The binder covers a largely β-stranded surface of a Pseudomonas 3-carboxymuconate cyclase, possibly a single domain of the enzyme. It is an 84-residue minibinder whose second strand pairs with a target strand, while its helices lie over a neighbouring aromatic patch. Every structure and outcome here is computed, with nothing measured in the lab.

Target sequence: MVLEMTAQVAVFDYHDGVFKQTQLVDMKNKGVQEKNGGGALHTSPDGKFLYVTNRGDANQVVVFRIDQASGKLEEIQRRSLEGKEPREFAFDPTGKYMLFANQKSNQIVTVRRDPQSGKIGETVQKFDADSPSYLRFLTDK

Starting binder: MSDDDDDDYENIKFLPIGNENGKLIPAALLDRPESGKPLTRKEARKAYKKMFKAFGLTYTEKKLEASVENMLESQERRERRRRQ

Predicted complex (target, then binder):
Amino acid sequence: MVLEMTAQVAVFDYHDGVFKQTQLVDMKNKGVQEKNGGGALHTSPDGKFLYVTNRGDANQVVVFRIDQASGKLEEIQRRSLEGKEPREFAFDPTGKYMLFANQKSNQIVTVRRDPQSGKIGETVQKFDADSPSYLRFLTDK
Amino acid sequence: MSDDDDDDYENIKFLPIGNENGKLIPAALLDRPESGKPLTRKEARKAYKKMFKAFGLTYTEKKLEASVENMLESQERRERRRRQ
């Protein structure tokens, strides 16, 4: 028997010291019986997009646009990360690329990113790495 | 013997989301074993205490309870729709 994880993203309004959940979105692929598991969740550098990885069997990133007035998420893209167990990811300093650490397929996958649309483009590099699980670019303060 | 309740909320991950206009819009990755059961009040209180802490926010008991009530109301609406 396989234990399933919820793999959900909850969005809240925080006002006058009180949380109110405003949205709950599911990372699961529809009509597919598969394992799911949340990996990482990060906003784009400009705060306009949200990226969430789904581990388990999906091994995908889901991309949301963040409504700047309400904070509501709209899914705009979902794609394979071409590997297994995307546990972590990062943006390069320019914001035009993203690097995904596929822990169980021993690779870092680099994809193009359009800063205006937030959408992920083609894979431009695959780099072999032993069980990658953490990514950090060195930056000035 | 240790209480398993602690294991459940360790799977909840919290990350802030802010928009460029400075408004705080919190979001969390909820990644816990799917039981098919709605959260109890006790579980919701634990989750919201953890959320306040993760965001570095203080709270009064009144504001904690108000947050919990908001979640329980949303959960009940979802449950009512599923029963149809």
């Amino acid at each position: 028997m396989v234990l399933e994880m919820t793999a959900q993203v909850a969005v809240f309004d925080y006002h006058d010291g009180v949380f109110k959940q405003t949205q709950l979105v599911d990372m699961k692929n529809k009509g597919v019986q598969e394992k799911n598991g949340g990996g990482a969740l990060h906003t784009s550098p400009d705060g306009k997009f949200l990226y969430v990885t789904n581990r388990g069997d999906a091994n995908q990133v889901v991309v949301f646009r963040i409504d700047q007035a309400s904070g509501k998420l709209e899914e705009i893209q979902r794609r394979s990360l071409e590997g297994k167990e995307p546990r972590e990811f990062a943006f390069d300093p320019t914001g035009k690329y993203m690097l995904f650490a596929n822990q169980k397929s021993n690779q870092i996958v680099t994809v193009r990113r359009d800063p205006q649309s937030g959408k992920i483009g083609e894979t431009v590099q695959k780099f072999d790495a032993d069980s990658p699980s953490y990514l950090r670019f060195l930056t000035d303060k | 013997m240790s209480d398993d309740d602690d294991d459940d909320y360790e799977n909840i991950k919290f990350l802030p989301i802010g928009n460029e206009n400075g408004k705080l819009i919190p979001a969390a990755l909820l990644d816990r074993p799917e039981s098919g059961k709605p959260l109890t009040r006790k579980e919701a209180r634990k989750a919201y205490k953890k959320m306040f802490k993760a965001f570095g926010l203080t709270y009064t008991e009144k504001k904690l309870e108000a947050s919990v009530e908001n979640m329980l109301e949303s959960q009940e609406r979802r449950e009512r729709r599923r029963r149809q």

Each candidate is made from the parent sequence, the best design so far, and its mutations carry forward only if it improves on that parent.

## Candidate 1: the end of strand 2

When you put p.Arg32Ile, p.Pro33Val and p.Arg78Tyr into the binder, predicted affinity falls. Position 32 loses its backbone hydrogen bonds to target Thr6, Val33 only grazes target Met5, and the binder shifts. Frayed strand pairing seems a likelier cause than Tyr78, whose helix position had little contact to lose.

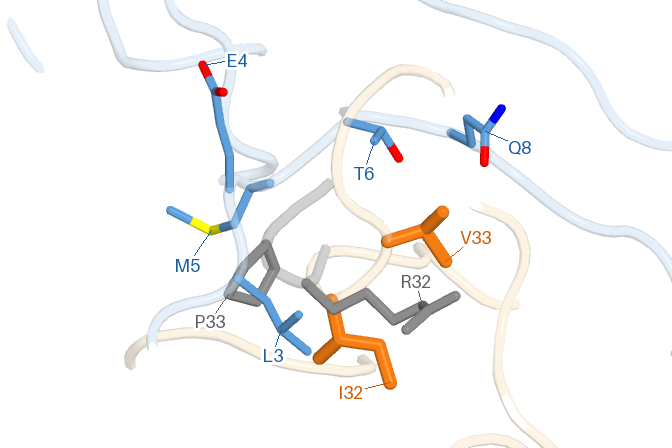
Binder p.Arg32Ile and p.Pro33Val near target Met5 and Thr6, with old side chains gray, new ones orange and target residues blue. Dashes in these pictures mark polar contacts in a single prediction; the discussion ignores those that don't recur across predictions.

## Candidate 2: both strands and helix 3

Together, p.Leu15Met, p.Pro26Trp and p.Arg78Phe disfavor predicted binding. Met15 reaches target Leu41 and His42, and Phe78 meets target Leu24. However, Trp26 gives up target Tyr14 and binder Glu34 loses its salt bridge to target Lys28, which may outweigh those gains.

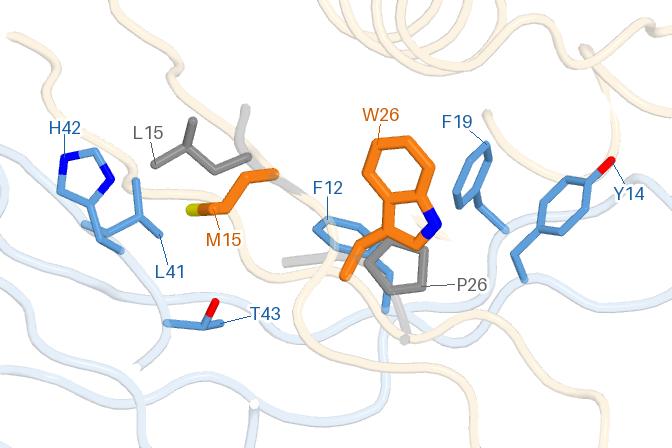
Binder p.Pro26Trp and p.Leu15Met with target Phe12, Tyr14, Phe19 and Leu41.

## Candidate 3: positions 21, 29 and 67

The p.Asn21Lys, p.Leu29His and p.Ser67Val changes seem to hurt predicted binding badly. No reliable complex emerges. Plausibly, polar histidine suits target Val52 less than leucine does, while valine lacks the hydroxyl that Ser67 offers the backbone of target Phe19.

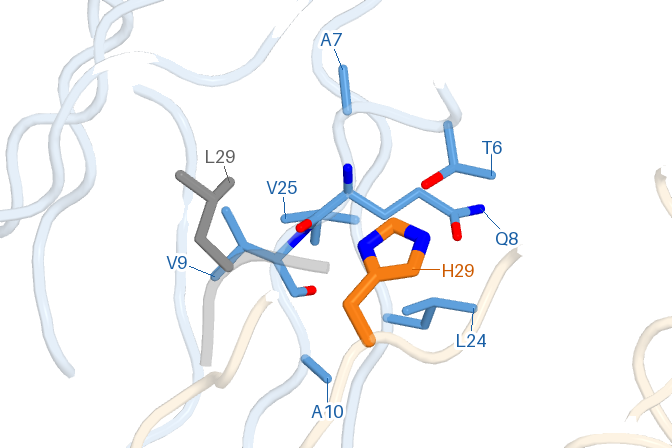
Binder p.Leu29His, overlaid on the parent's pose, near target Gln8, Val9 and Ala10.

## Candidate 4: positions 13, 30 and 32

Binding is modelled for p.Lys13Leu, p.Leu30Phe and p.Arg32Asn, which weaken it. Position 13 has no lasting contact either way. Phe30 loses leucine's fit against target Gln8 and Ala10, and Asn32 no longer pairs with target Thr6, again suggesting a loosened strand.

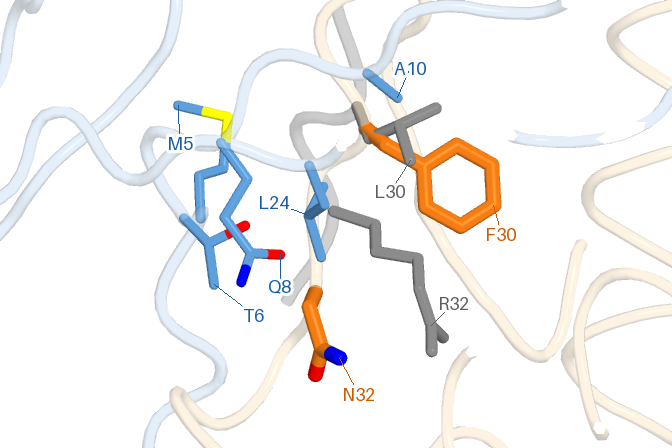
Binder p.Leu30Phe and p.Arg32Asn beside target Thr6, Gln8 and Ala10.

## Candidate 5: the start of strand 2

The predicted outcome of p.Pro26Met is essentially no change. Methionine keeps the backbone hydrogen bond to target Phe12 and still lies against target Tyr14 and Phe19, so the proline ring appears dispensable. The parent keeps Pro26.

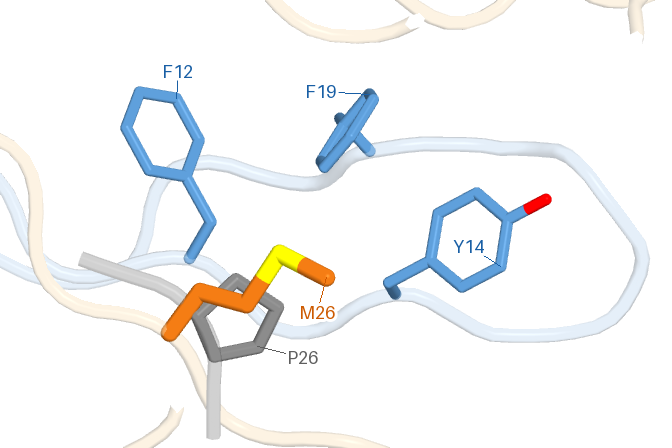
Binder p.Pro26Met among target Phe12, Tyr14 and Phe19.

## Candidate 6: positions 27, 29 and 67

With p.Ala27Ser, p.Leu29Phe and p.Ser67Thr in the binder, predicted affinity drops sharply. Ser27 loses target Val11, while Thr67 preserves serine's contacts. Phe29 touches more of the target, but binder Asp31 loses its hold on target Gly37 and Gly38, so the ring may be displacing its neighbours.

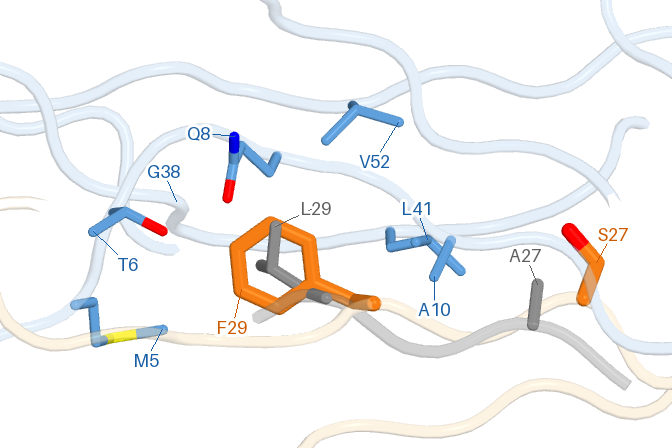
Binder p.Leu29Phe and p.Ala27Ser with target Ala10, Gly38, Leu41 and Val52.

## Candidate 7: helices 2 and 3

Within the binding region, p.Tyr48Val, p.Ser67Arg and p.Asn70Val strongly disfavor predicted binding. The binder cannot be placed with confidence. In the parent, Tyr48 covers target Phe12 and Phe19, while Ser67 and Asn70 hydrogen-bond to the latter's backbone. Disturbing both kinds of contact is probably too much.

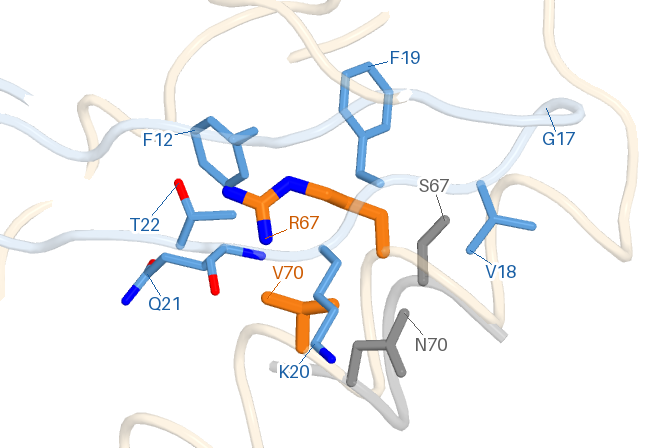
Binder p.Ser67Arg and p.Asn70Val, overlaid on the parent's pose, near target Phe19 and Lys20.

## Candidate 8: positions 31, 33 and 51

The p.Asp31Trp, p.Pro33Tyr and p.Met51Ala changes seem to hurt modelled binding. Trp31 lies along target Gly37 to Gly39 but drops the hydrogen bond to target Ala7, and Tyr33 retains target Met5. Ala51 no longer reaches target Phe12, perhaps leaving that ring less well buried.

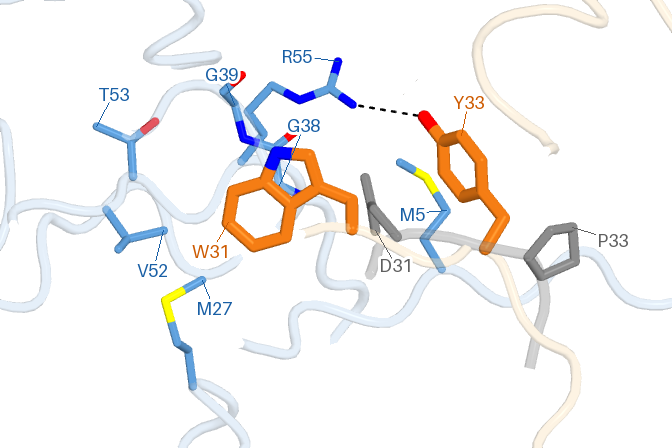
Binder p.Asp31Trp and p.Pro33Tyr beside target Met5, Gly38 and Gly39.

## Candidate 9: positions 17, 55 and 67

Binding is computed for p.Ile17Val, p.Phe55Tyr and p.Ser67Lys, which greatly weaken it. There is no dependable pose to interpret. The parent's Ile17 only brushes target Ile66, whereas Phe55 and Ser67 both meet target Phe19, where a long, charged lysine may fit poorly.

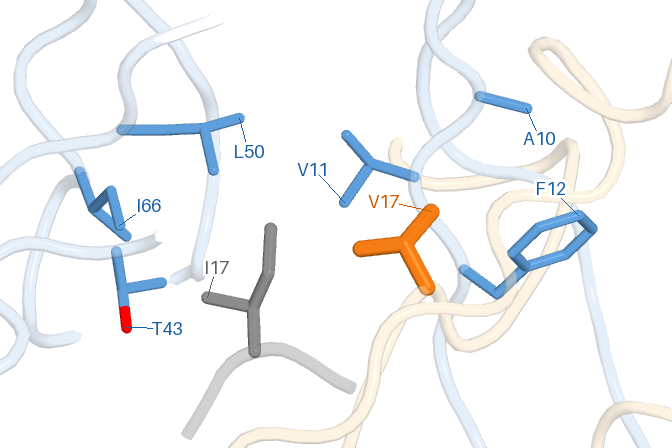
Binder p.Ile17Val, overlaid on the parent's pose, near target Val11, Leu50 and Ile66.

## Candidate 10: the middle of strand 2

For p.Leu30Val, predicted engagement is about unchanged. Valine gives up target Ala7 and Ala10 but keeps the backbone hydrogen bonds to target Thr6 and Gln8, apparently enough for this strand-favoring residue. The parent keeps Leu30.

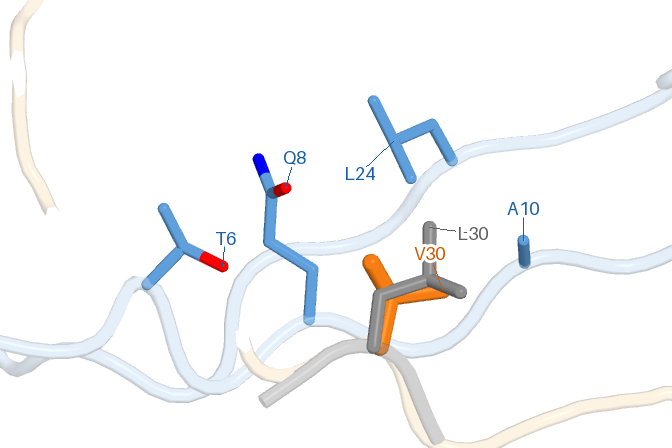
Binder p.Leu30Val beside target Thr6, Gln8 and Ala10.

## Candidate 11: positions 19, 63 and 67

When you introduce p.Asn19Gln, p.Lys63Arg and p.Ser67Gly, predicted affinity falls steeply. The binder's placement becomes uncertain. The first two swaps are conservative, so suspicion falls on glycine, which removes the hydroxyl bonded to target Phe19 and may destabilize helix 3.

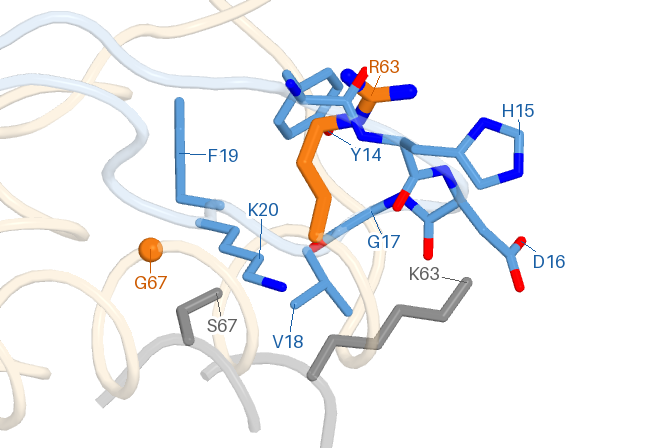
Binder p.Lys63Arg and p.Ser67Gly, overlaid on the parent's pose, near target Asp16, Val18 and Phe19.

## Candidate 12: positions 15, 28 and 57

Combining p.Leu15Met, p.Ala28Trp and p.Leu57Met heavily disfavors predicted binding. No trustworthy arrangement emerges. In the parent, Ala28 pairs with target Ala10, and Leu57 rests on target Tyr14 and Phe19. A bulky tryptophan could obstruct that pairing, though its effect is not isolated.

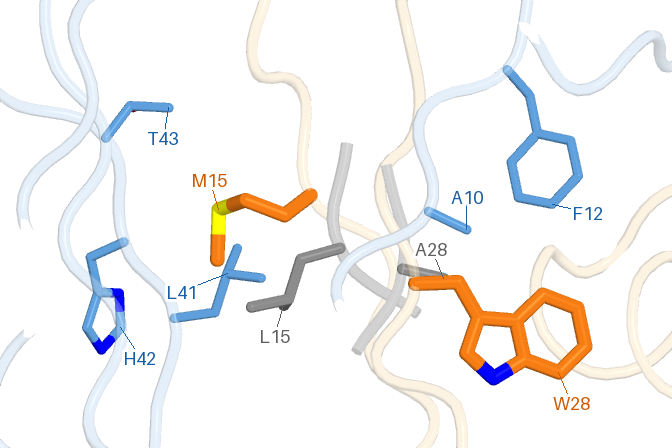
Binder p.Ala28Trp and p.Leu15Met with target Ala10, Phe12 and Leu41.

## Candidate 13: strand 1

The p.Leu15Val change seems to help predicted binding greatly, and it enters the parent sequence. Leucine had no stable contact, whereas valine sits against target Leu41. Binder Ile17 now meets target Val11 and Ile66, and binder Lys13 hydrogen-bonds to the backbone of target Gly39.

A short, β-branched side chain may seat strand 1 better. Similar contacts appear with Met15 in candidate 2, however, so contacts alone do not explain the gain.

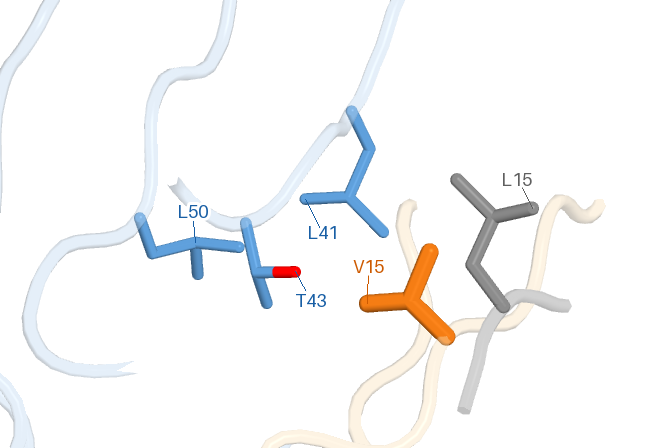
Binder p.Leu15Val beside target Leu41, Thr43 and Leu50.

## Candidate 14: positions 19, 30 and 63

Binding is modelled for p.Asn19Glu, p.Leu30Met and p.Lys63Gln, which improve it and are all kept. Glu19 has no regular partner, Met30 still pairs with target Gln8, and Gln63 preserves lysine's contacts with target Asp16 to Val18. Binder Arg32 to Glu34 gain some packing, but hydrogen bonds to target Thr6 are lost, leaving the cause unclear.

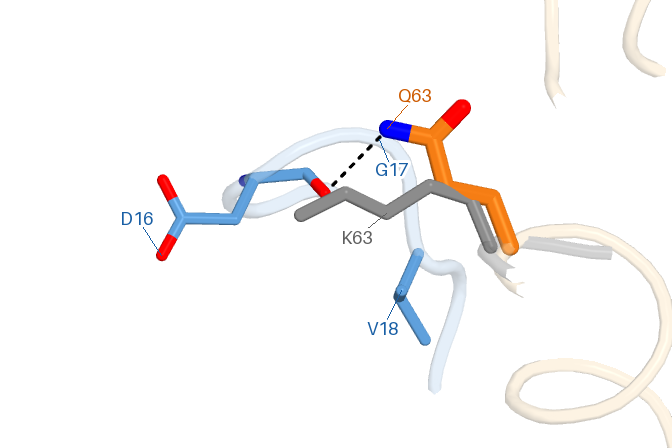
Binder p.Lys63Gln against target Asp16, Gly17 and Val18.

## Candidate 15: the loop before strand 2

The predicted outcome of p.Ile25Phe is a loss. Isoleucine touches target Gly71, and the ring adds target Asp13, Ala69 and Ser70. The wider contact does not explain the result, although these small or polar residues may offer an aromatic ring little.

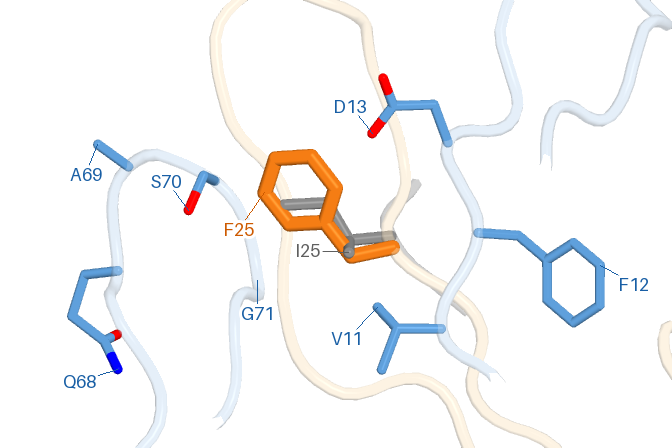
Binder p.Ile25Phe near target Asp13, Ala69, Ser70 and Gly71.

## Candidate 16: positions 16, 17 and 48

When you add p.Pro16Asn, p.Ile17Leu and p.Tyr48Phe, predicted affinity rises, and all three join the parent sequence. Asn16, like proline, only skims target Thr43, and Phe48 holds target Phe12 and Phe19 without the hydroxyl. Leu17 trades target Thr43 and Gly71 for Leu50 and Leu73. That more hydrophobic setting is a plausible source of the gain, though no mutation is tested alone.

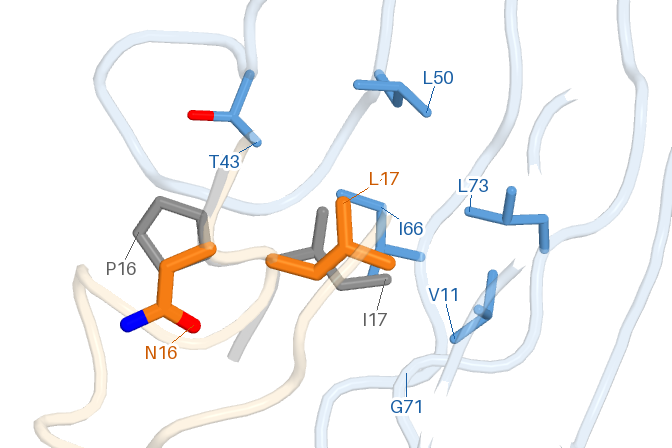
Binder p.Ile17Leu and p.Pro16Asn with target Val11, Thr43, Leu50, Ile66 and Leu73.

## Candidate 17: loop position 24

Within the binding region, p.Leu24Val has a roughly neutral influence on predicted binding. Either aliphatic side chain rests on target Tyr14, suggesting some tolerance of size. The parent keeps Leu24.

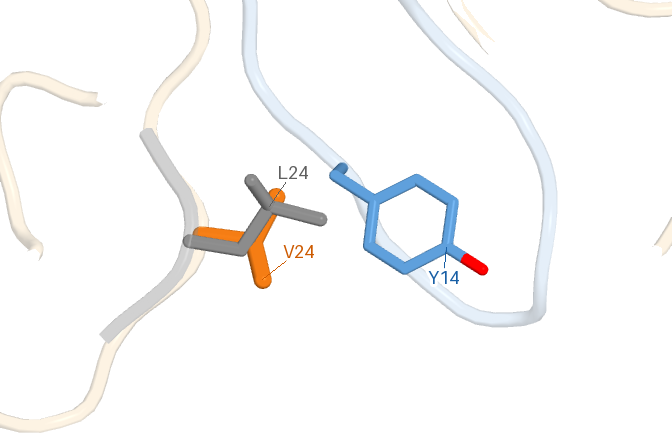
Binder p.Leu24Val against target Tyr14.

## What the target wants

The best design is candidate 16, predicted to bind far better than the start, with a confidently modelled interface. It carries p.Leu15Val, p.Pro16Asn, p.Ile17Leu, p.Asn19Glu, p.Leu30Met, p.Tyr48Phe and p.Lys63Gln.

Final binder: MSDDDDDDYENIKFVNLGEENGKLIPAALMDRPESGKPLTRKEARKAFKKMFKAFGLTYTEKQLEASVENMLESQERRERRRRQ

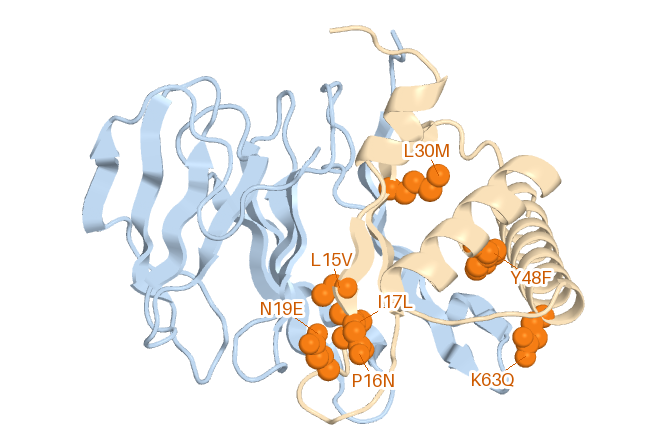
The final complex, with the target pale blue, the binder pale orange and side chains that differ from the start as orange spheres.

The predictions favor backbone pairing from binder positions 26 to 34 along target Phe12 to Glu4. Methionine is tolerated at 26, and valine or methionine at 30. Beside this strand they favor aliphatic side chains: Val15 against target Leu41, the only gain traced to a single mutation, and Leu17 among target Val11, Leu50, Ile66 and Leu73.

Around target Phe19, they favor hydrophobic cover from binder Phe48, Met51, Phe52 and Leu57, with polar Ser67 and Asn70 bonding to its backbone. Every candidate that replaces Ser67 fares far worse, though always alongside other mutations.

With that same caveat, the predictions argue against bulk at binder position 28, rings at 29 or 30, and replacing Arg32. Phenylalanine at 25 is disfavored on its own, even though it touches more of the target.